# Substitutions in a nanobody modelled against a hemerythrin-like domain

## The starting design

The starting design was a 126-residue nanobody, modelled against the helical face of a hemerythrin-like domain-containing protein from unclassified Candidatus Omnitrophota.

Target sequence: MARSYNQAKPILRGLHEQLLNYFARQDQKILDQLYSFYIDDRSSYKLVEFLEHDLKDIKIKLLIFYDKHTGEVADMNARSFPLDFQKFLQEIINRMNVEEEYLFPLLEKLPKEN

Starting nanobody: QVQLVESGGGLVQAGDSLRLSCAASGRTDSAYGMGWFRQALGKEREFVAVIYLKVDITYYTDSVKGRFTISRDNAKNTVYLQMNSLKPEDTAVYYCARSERRGLLLALFPIGYDYWGQGTQVTVSS

Numbering runs sequentially along each chain, not by an antibody scheme. Every structure and binding effect here came from prediction, and none was measured.

The nanobody's CDR3 laid L104, L105, L106, L108 and F109 across a patch formed by target L15, Q18, Y22, R95, M96, F104 and L107. The backbone of this loop hydrogen-bonded to target Q18, Y22 and E99, and its R102 formed a salt bridge with target E108. CDR2 reached from target Y22 and R25 to E113, while CDR1 rested Y32 against target F104.

Each new design was built from, and compared with, the best so far, called the incumbent.

## Design 1: V55P/D56E

Predicted affinity fell sharply with V55P/D56E in CDR2. Binder V55 had packed against target F104, L107 and E108, and D56 had lain near the like charge of target E113. The variant could not be placed reliably. Proline may have distorted the loop, while glutamate retained the negative charge, but their effects were not separated.

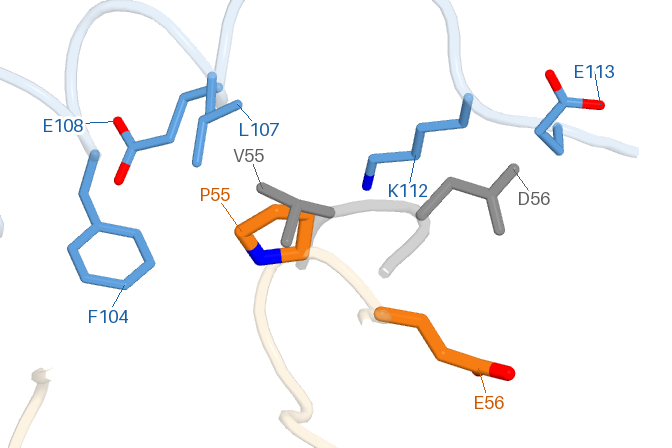
V55P/D56E near target F104, L107, E108 and E113, with old side chains gray, new ones orange and target residues blue. The close-ups each come from a single predicted structure, whose polar contacts are dashed; the discussion ignores those that don't recur across predictions.

## Design 2: G103F/F109T

G103F/F109T in CDR3 was computed to be strongly unfavorable. Binder G103 had only grazed target F104, whereas F109 had covered target L15 and M96. No dependable complex emerged. Crowding at 103 and lost hydrophobic cover at 109 were both plausible causes.

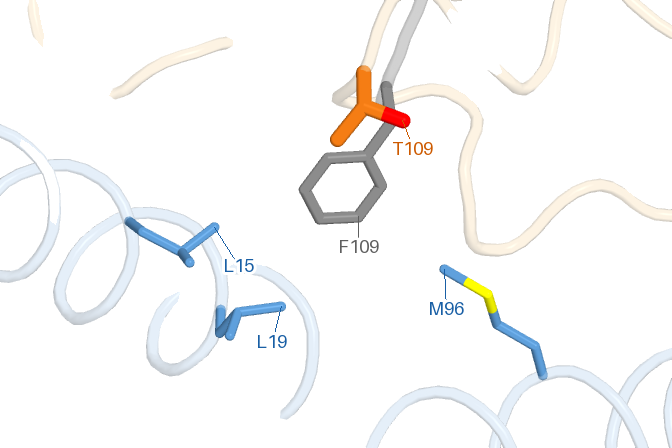
F109T overlaid on the earlier pose, with target L15, L19 and M96.

## Design 3: I57W/R102H/L105Y

With I57W in CDR2 and R102H/L105Y in CDR3, predicted affinity dropped steeply. Binder I57 had touched target I30, R102 had paired with target E108, and L105 had nestled against target Y22, R95 and M96. The new pose was uncertain, so neither the larger rings nor the loss of arginine's charge could be singled out.

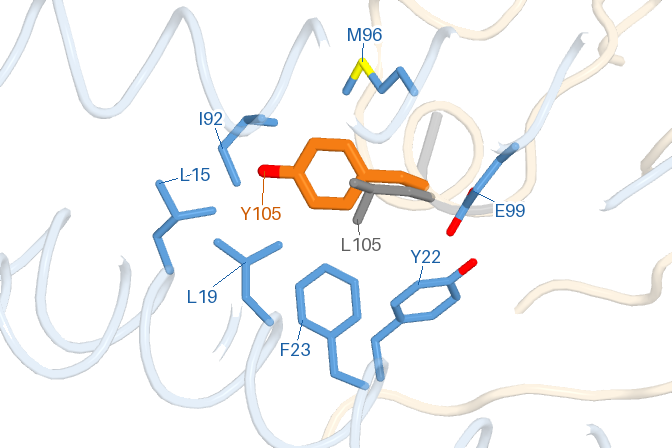
L105Y overlaid on the earlier pose, among target L19, Y22, I92, M96 and E99.

## Design 4: Y32G/L104W/L105D

Y32G/L104W/L105D, spanning CDR1 and CDR3, also brought a large fall in predicted affinity and left the binding mode unresolved. Binder Y32 and L104 had both packed against target F104, and the backbone at 104 and 105 had bonded to target E99. Aspartate would put a negative charge beside that glutamate, although the lost tyrosine or bulky tryptophan could also have mattered.

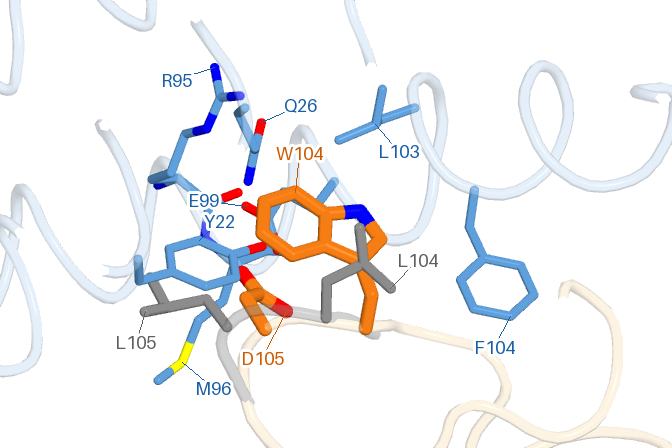
L104W/L105D overlaid on the earlier pose, near target Y22, M96, E99 and F104.

## Design 5: I57V/Y59N

The CDR2 pair I57V/Y59N was computed to be very unfavorable. Binder I57 had met target I30, and Y59 had lain against target Y22 and R25. Shortening both side chains may have removed too much packing at once, but there was no trustworthy pose to confirm this. The starting design remained the incumbent.

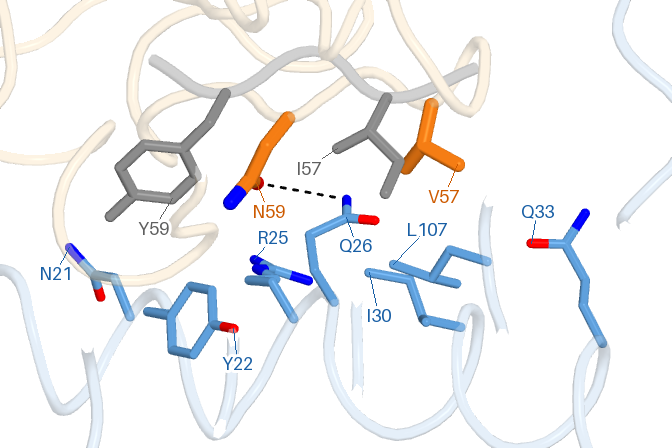
I57V/Y59N with target Y22, R25 and I30.

## Design 6: G103S

Predicted affinity rose with G103S in CDR3. Where glycine had merely brushed target F104, serine hydrogen-bonded to target E99. A small hydroxyl group suits a nearby carboxylate, and serine may also have steadied the loop.

Elsewhere, binder T61 gained a hydrogen bond to target Q18 and L105 reached target I92, while L105 lost its backbone bond to target Y22 and Y32 left target F104. G103S was carried forward in the new incumbent.

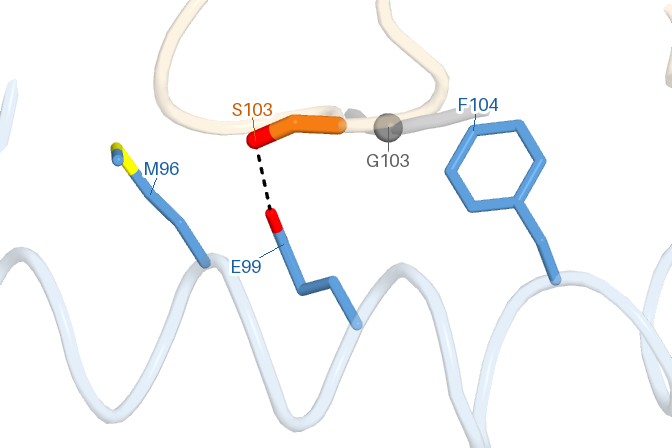
G103S beside target M96, E99 and F104.

## Design 7: L105F

On its own, L105F in CDR3 lowered predicted affinity greatly. The leucine had fitted against target Y22, I92 and R95, with its backbone bonded to target E99. The variant had no reliable placement. Since phenylalanine is also hydrophobic, the likely difficulty was shape, with a broad, rigid ring fitting poorly between the helices.

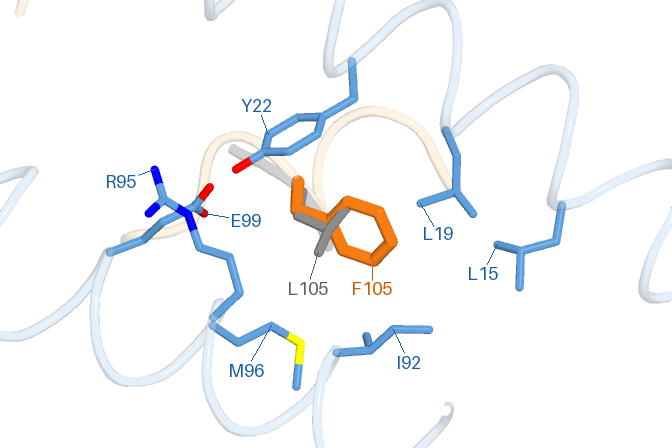
L105F among target L19, Y22, I92, R95 and E99.

## Design 8: F109G

F109G in CDR3 was computed to be unfavorable. The ring had covered target L15 and Q18, whereas glycine scarcely reached Q18. Binder D62 gained a salt bridge to target R25, but T58 and T61 lost their hydrogen bonds to target R25 and Q18, respectively. Uncovering target L15 probably contributed to the loss.

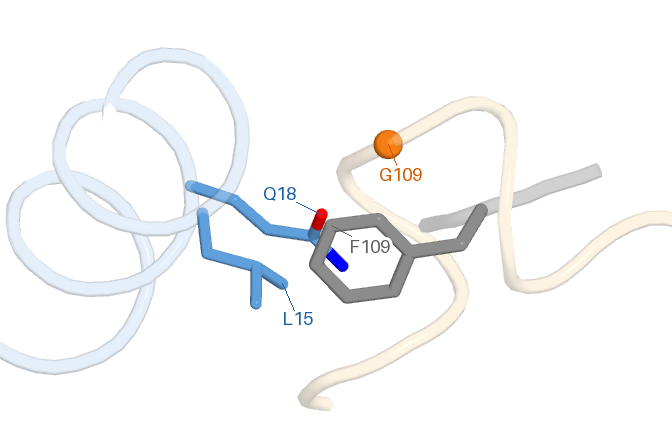
F109G beside target L15 and Q18.

## Design 9: R101K/L108F

Predicted affinity fell when R101K/L108F was introduced into CDR3. Binder R101 had formed a salt bridge with target E100, but lysine, despite its charge, held no lasting contact. At binder position 108, phenylalanine kept the packing on target Y22 and exchanged Q18 for Q26. CDR2 contacts shifted too, and neither substitution could be blamed alone.

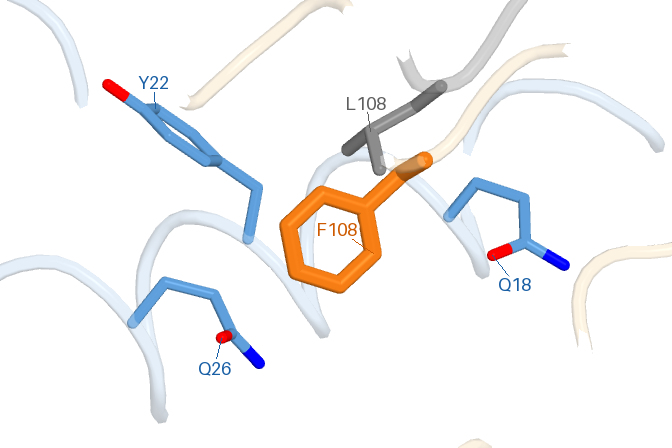
L108F with target Q18, Y22 and Q26.

## Design 10: Y59N/R101H

Y59N in CDR2, combined with R101H in CDR3, left predicted affinity essentially unchanged. Asparagine gave up the packing on target Y22, stayed against R25 and hydrogen-bonded to N21. Histidine lost the salt bridge to target E100. Gains and losses may have balanced, and Y59N was evidently tolerable in this setting, despite its presence in design 5. Design 6 remained the incumbent.

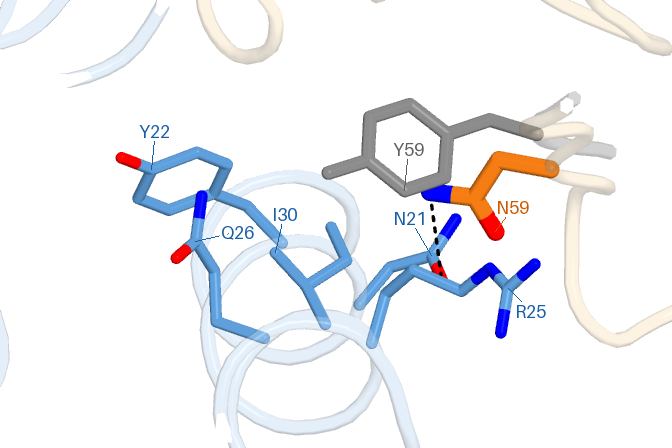
Y59N near target N21, Y22 and R25.

## Design 11: D56N/L105I/F109H

D56N/L105I/F109H was computed to be favorable. In CDR2, asparagine lost aspartate's hydrogen bond to the backbone of target E113, but removed a negative charge and packed against target K112 and E113. In CDR3, isoleucine kept leucine's contacts and added target L19 and M96, suggesting that its branching suited the groove. Histidine still covered target L15, though no longer Q18.

Binder R102 also gained a backbone-to-backbone hydrogen bond with target E100, while I57 left target I30 and Y59 left target Y22. The gain belonged to the combination, and all three substitutions entered the new incumbent.

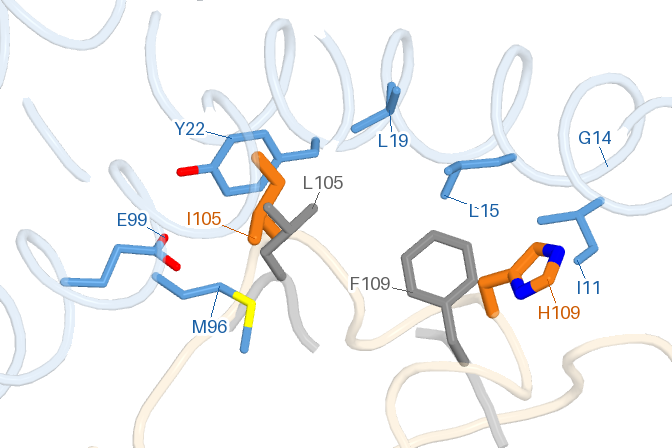
L105I/F109H with target L15, L19, Y22, M96 and E99.

## Design 12: A31V

A31V in CDR1 made no appreciable difference to predicted affinity. Neither side chain held a persistent contact with the target, so the added bulk apparently had nothing to pack against. The substitution was not retained.

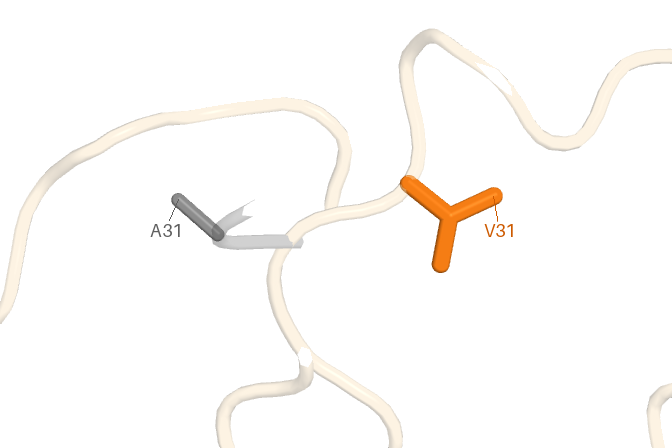
A31V with the old binder overlaid on the new pose and no target residue close enough to draw.

## Design 13: Y52R

Y52R in CDR2 caused a steep fall in predicted affinity. The tyrosine had packed against target F104, and without it the complex could not be modelled with confidence. A flexible, charged arginine was probably a poor partner for that aromatic ring, although tyrosine may also have supported the binder's own loops.

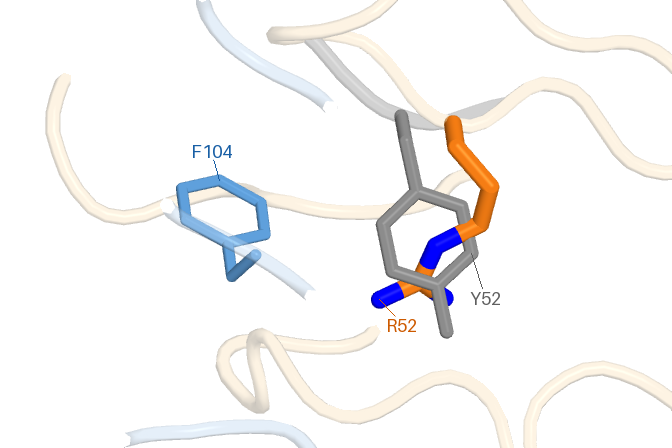
Y52R beside target F104.

## Design 14: R102E/L104P/L106R

The CDR3 combination R102E/L104P/L106R was computed to be highly unfavorable, and its pose was uncertain. Binder R102 had lain against target E100 and F104, L104 had packed on target Y22 and F104, and L106 had touched target I92. Each change carried a plausible cost. Glutamate would face an acidic neighbor, proline lacks the backbone NH needed to bond to target E99, and arginine would bring charge to a hydrophobic contact.

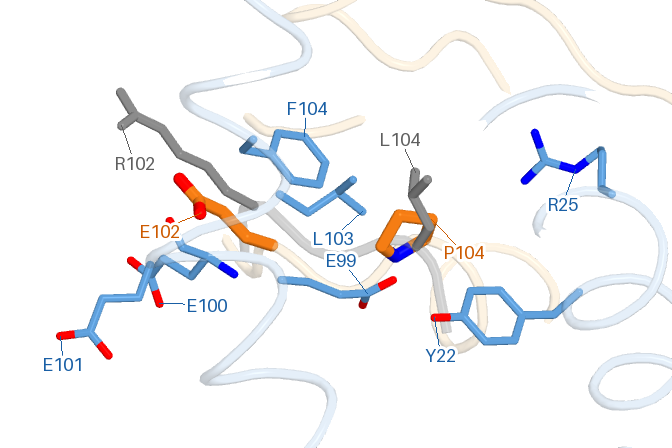
R102E/L104P overlaid on the earlier pose, near target Y22, E99, E100 and F104.

## Design 15: Y59M/R101N

Predicted affinity fell far with Y59M/R101N. Binder Y59 in CDR2 had rested on target R25, and R101 in CDR3 on target M96. No convincing pose remained. Both positions had tolerated other residues in design 10, and these contacts did not explain so large a loss.

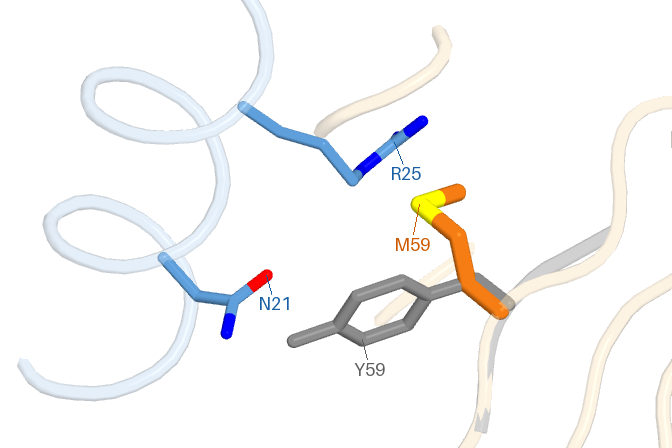
Y59M overlaid on the earlier pose, with target N21 and R25.

## Design 16: N56K/L108Y

N56K/L108Y raised predicted affinity. In CDR2, asparagine had packed against target K112 and E113. Lysine instead lay along target L110, P111 and K112 and hydrogen-bonded to the backbone of target E108 and L110. Its long, positive side chain plausibly suited the carbonyls exposed where that helix ends.

In CDR3, tyrosine kept leucine's contacts with target Q18 and N21 and added Y22 and R25, a partly polar surface that could suit a hydroxyl-bearing ring. Binder K54 also gained packing on target E108. Neither substitution was tested alone, and both passed into the new incumbent.

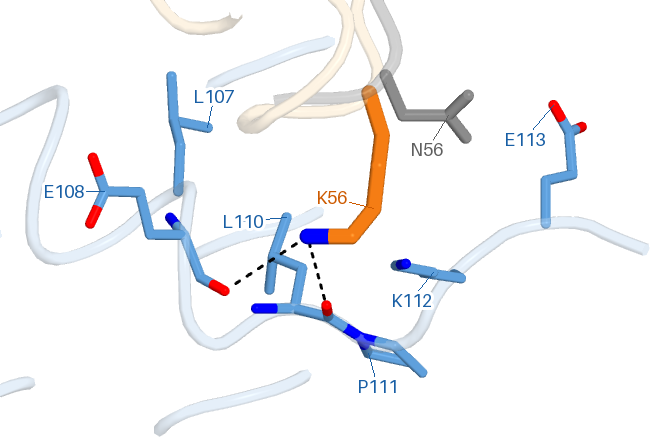
N56K with target E108, L110, P111 and K112.

## Design 17: L106F

L106F in CDR3 was computed to be unfavorable. Phenylalanine kept leucine's contacts with target L15 and I92 and added M96, while binder H109 lost touch with target G14. The contacts did not clearly account for the decline, though the ring may have crowded its neighbors. Touching more of the target did not guarantee stronger predicted binding.

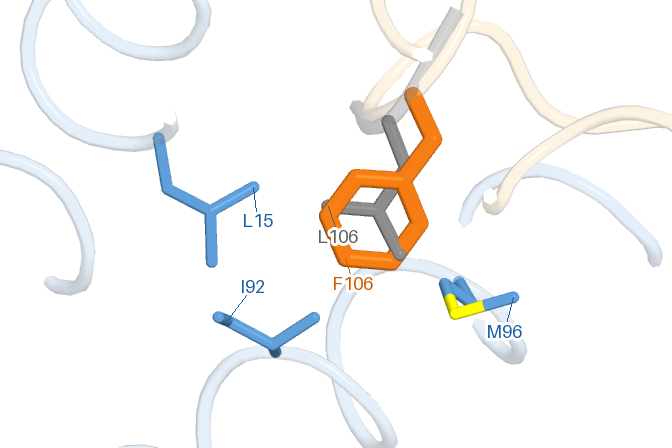
L106F against target L15, I92 and M96.

## Design 18: K54N/S103G/Y108Q

With K54N/S103G/Y108Q, predicted affinity fell heavily and the binder's placement became uncertain. In CDR2, K54 had packed against target E108. In CDR3, S103 had bonded to target E99, and Y108 had spanned target Q18, N21, Y22 and R25. Losing the serine presumably undid the benefit seen in design 6, but the other changes may have contributed.

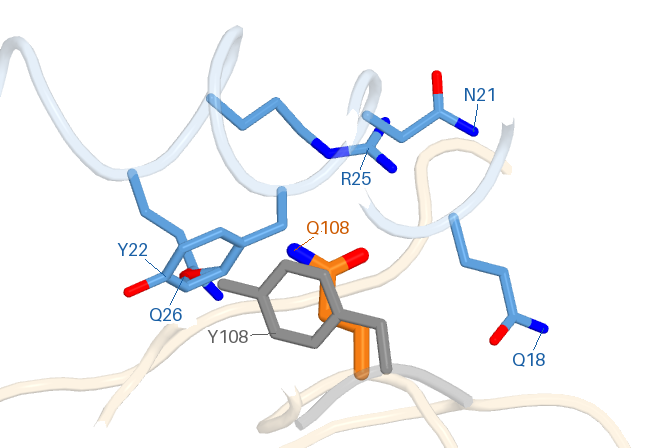
Y108Q near target Q18, N21, Y22 and R25.

## The final design

Design 16 was the best overall. It differed from the start by D56K/G103S/L105I/L108Y/F109H, had a confidently modelled interface, and was predicted to bind far more strongly.

Final nanobody: QVQLVESGGGLVQAGDSLRLSCAASGRTDSAYGMGWFRQALGKEREFVAVIYLKVKITYYTDSVKGRFTISRDNAKNTVYLQMNSLKPEDTAVYYCARSERRSLILAYHPIGYDYWGQGTQVTVSS

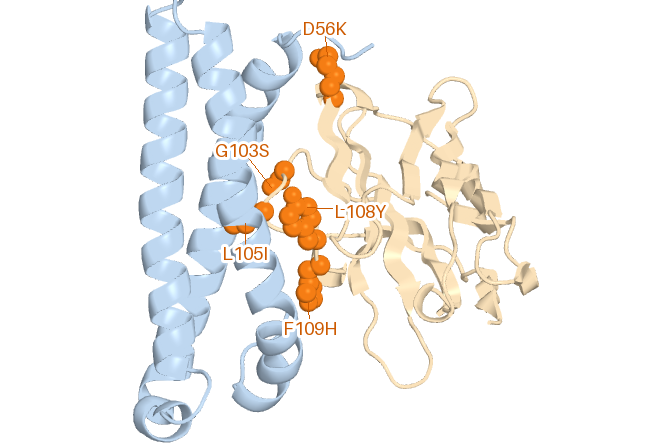
The final complex, with the target pale blue, the binder pale orange and side chains that differ from the start as orange spheres.

## What this target wants from a binder

The predictions favored a CDR3 anchored on target E99, through a small hydroxyl side chain at binder position 103 and the backbone at 104 and 105. Around this anchor they favored aliphatic side chains, with binder L104 against target Y22 and F104, I105 among target L19, Y22, I92 and R95, and L106 against target L15 and I92. Binder R102 supplied a positive partner for target E100.

Rings were favored at the margins, with binder Y52 on target F104, Y108 along target Q18 to R25, and H109 over target L15. In CDR2, the preferred design kept V55 on target F104, L107 and E108, and placed lysine at 56 against the backbone at the helix end. Support for K56, I105, Y108 and H109 came only from combinations.

The predictions argued most directly against phenylalanine at binder positions 105 and 106, arginine at 52 and glycine at 109. With less certainty, because other substitutions accompanied them, they also disfavored proline at 55 or 104 and acidic side chains near target E99 and E100.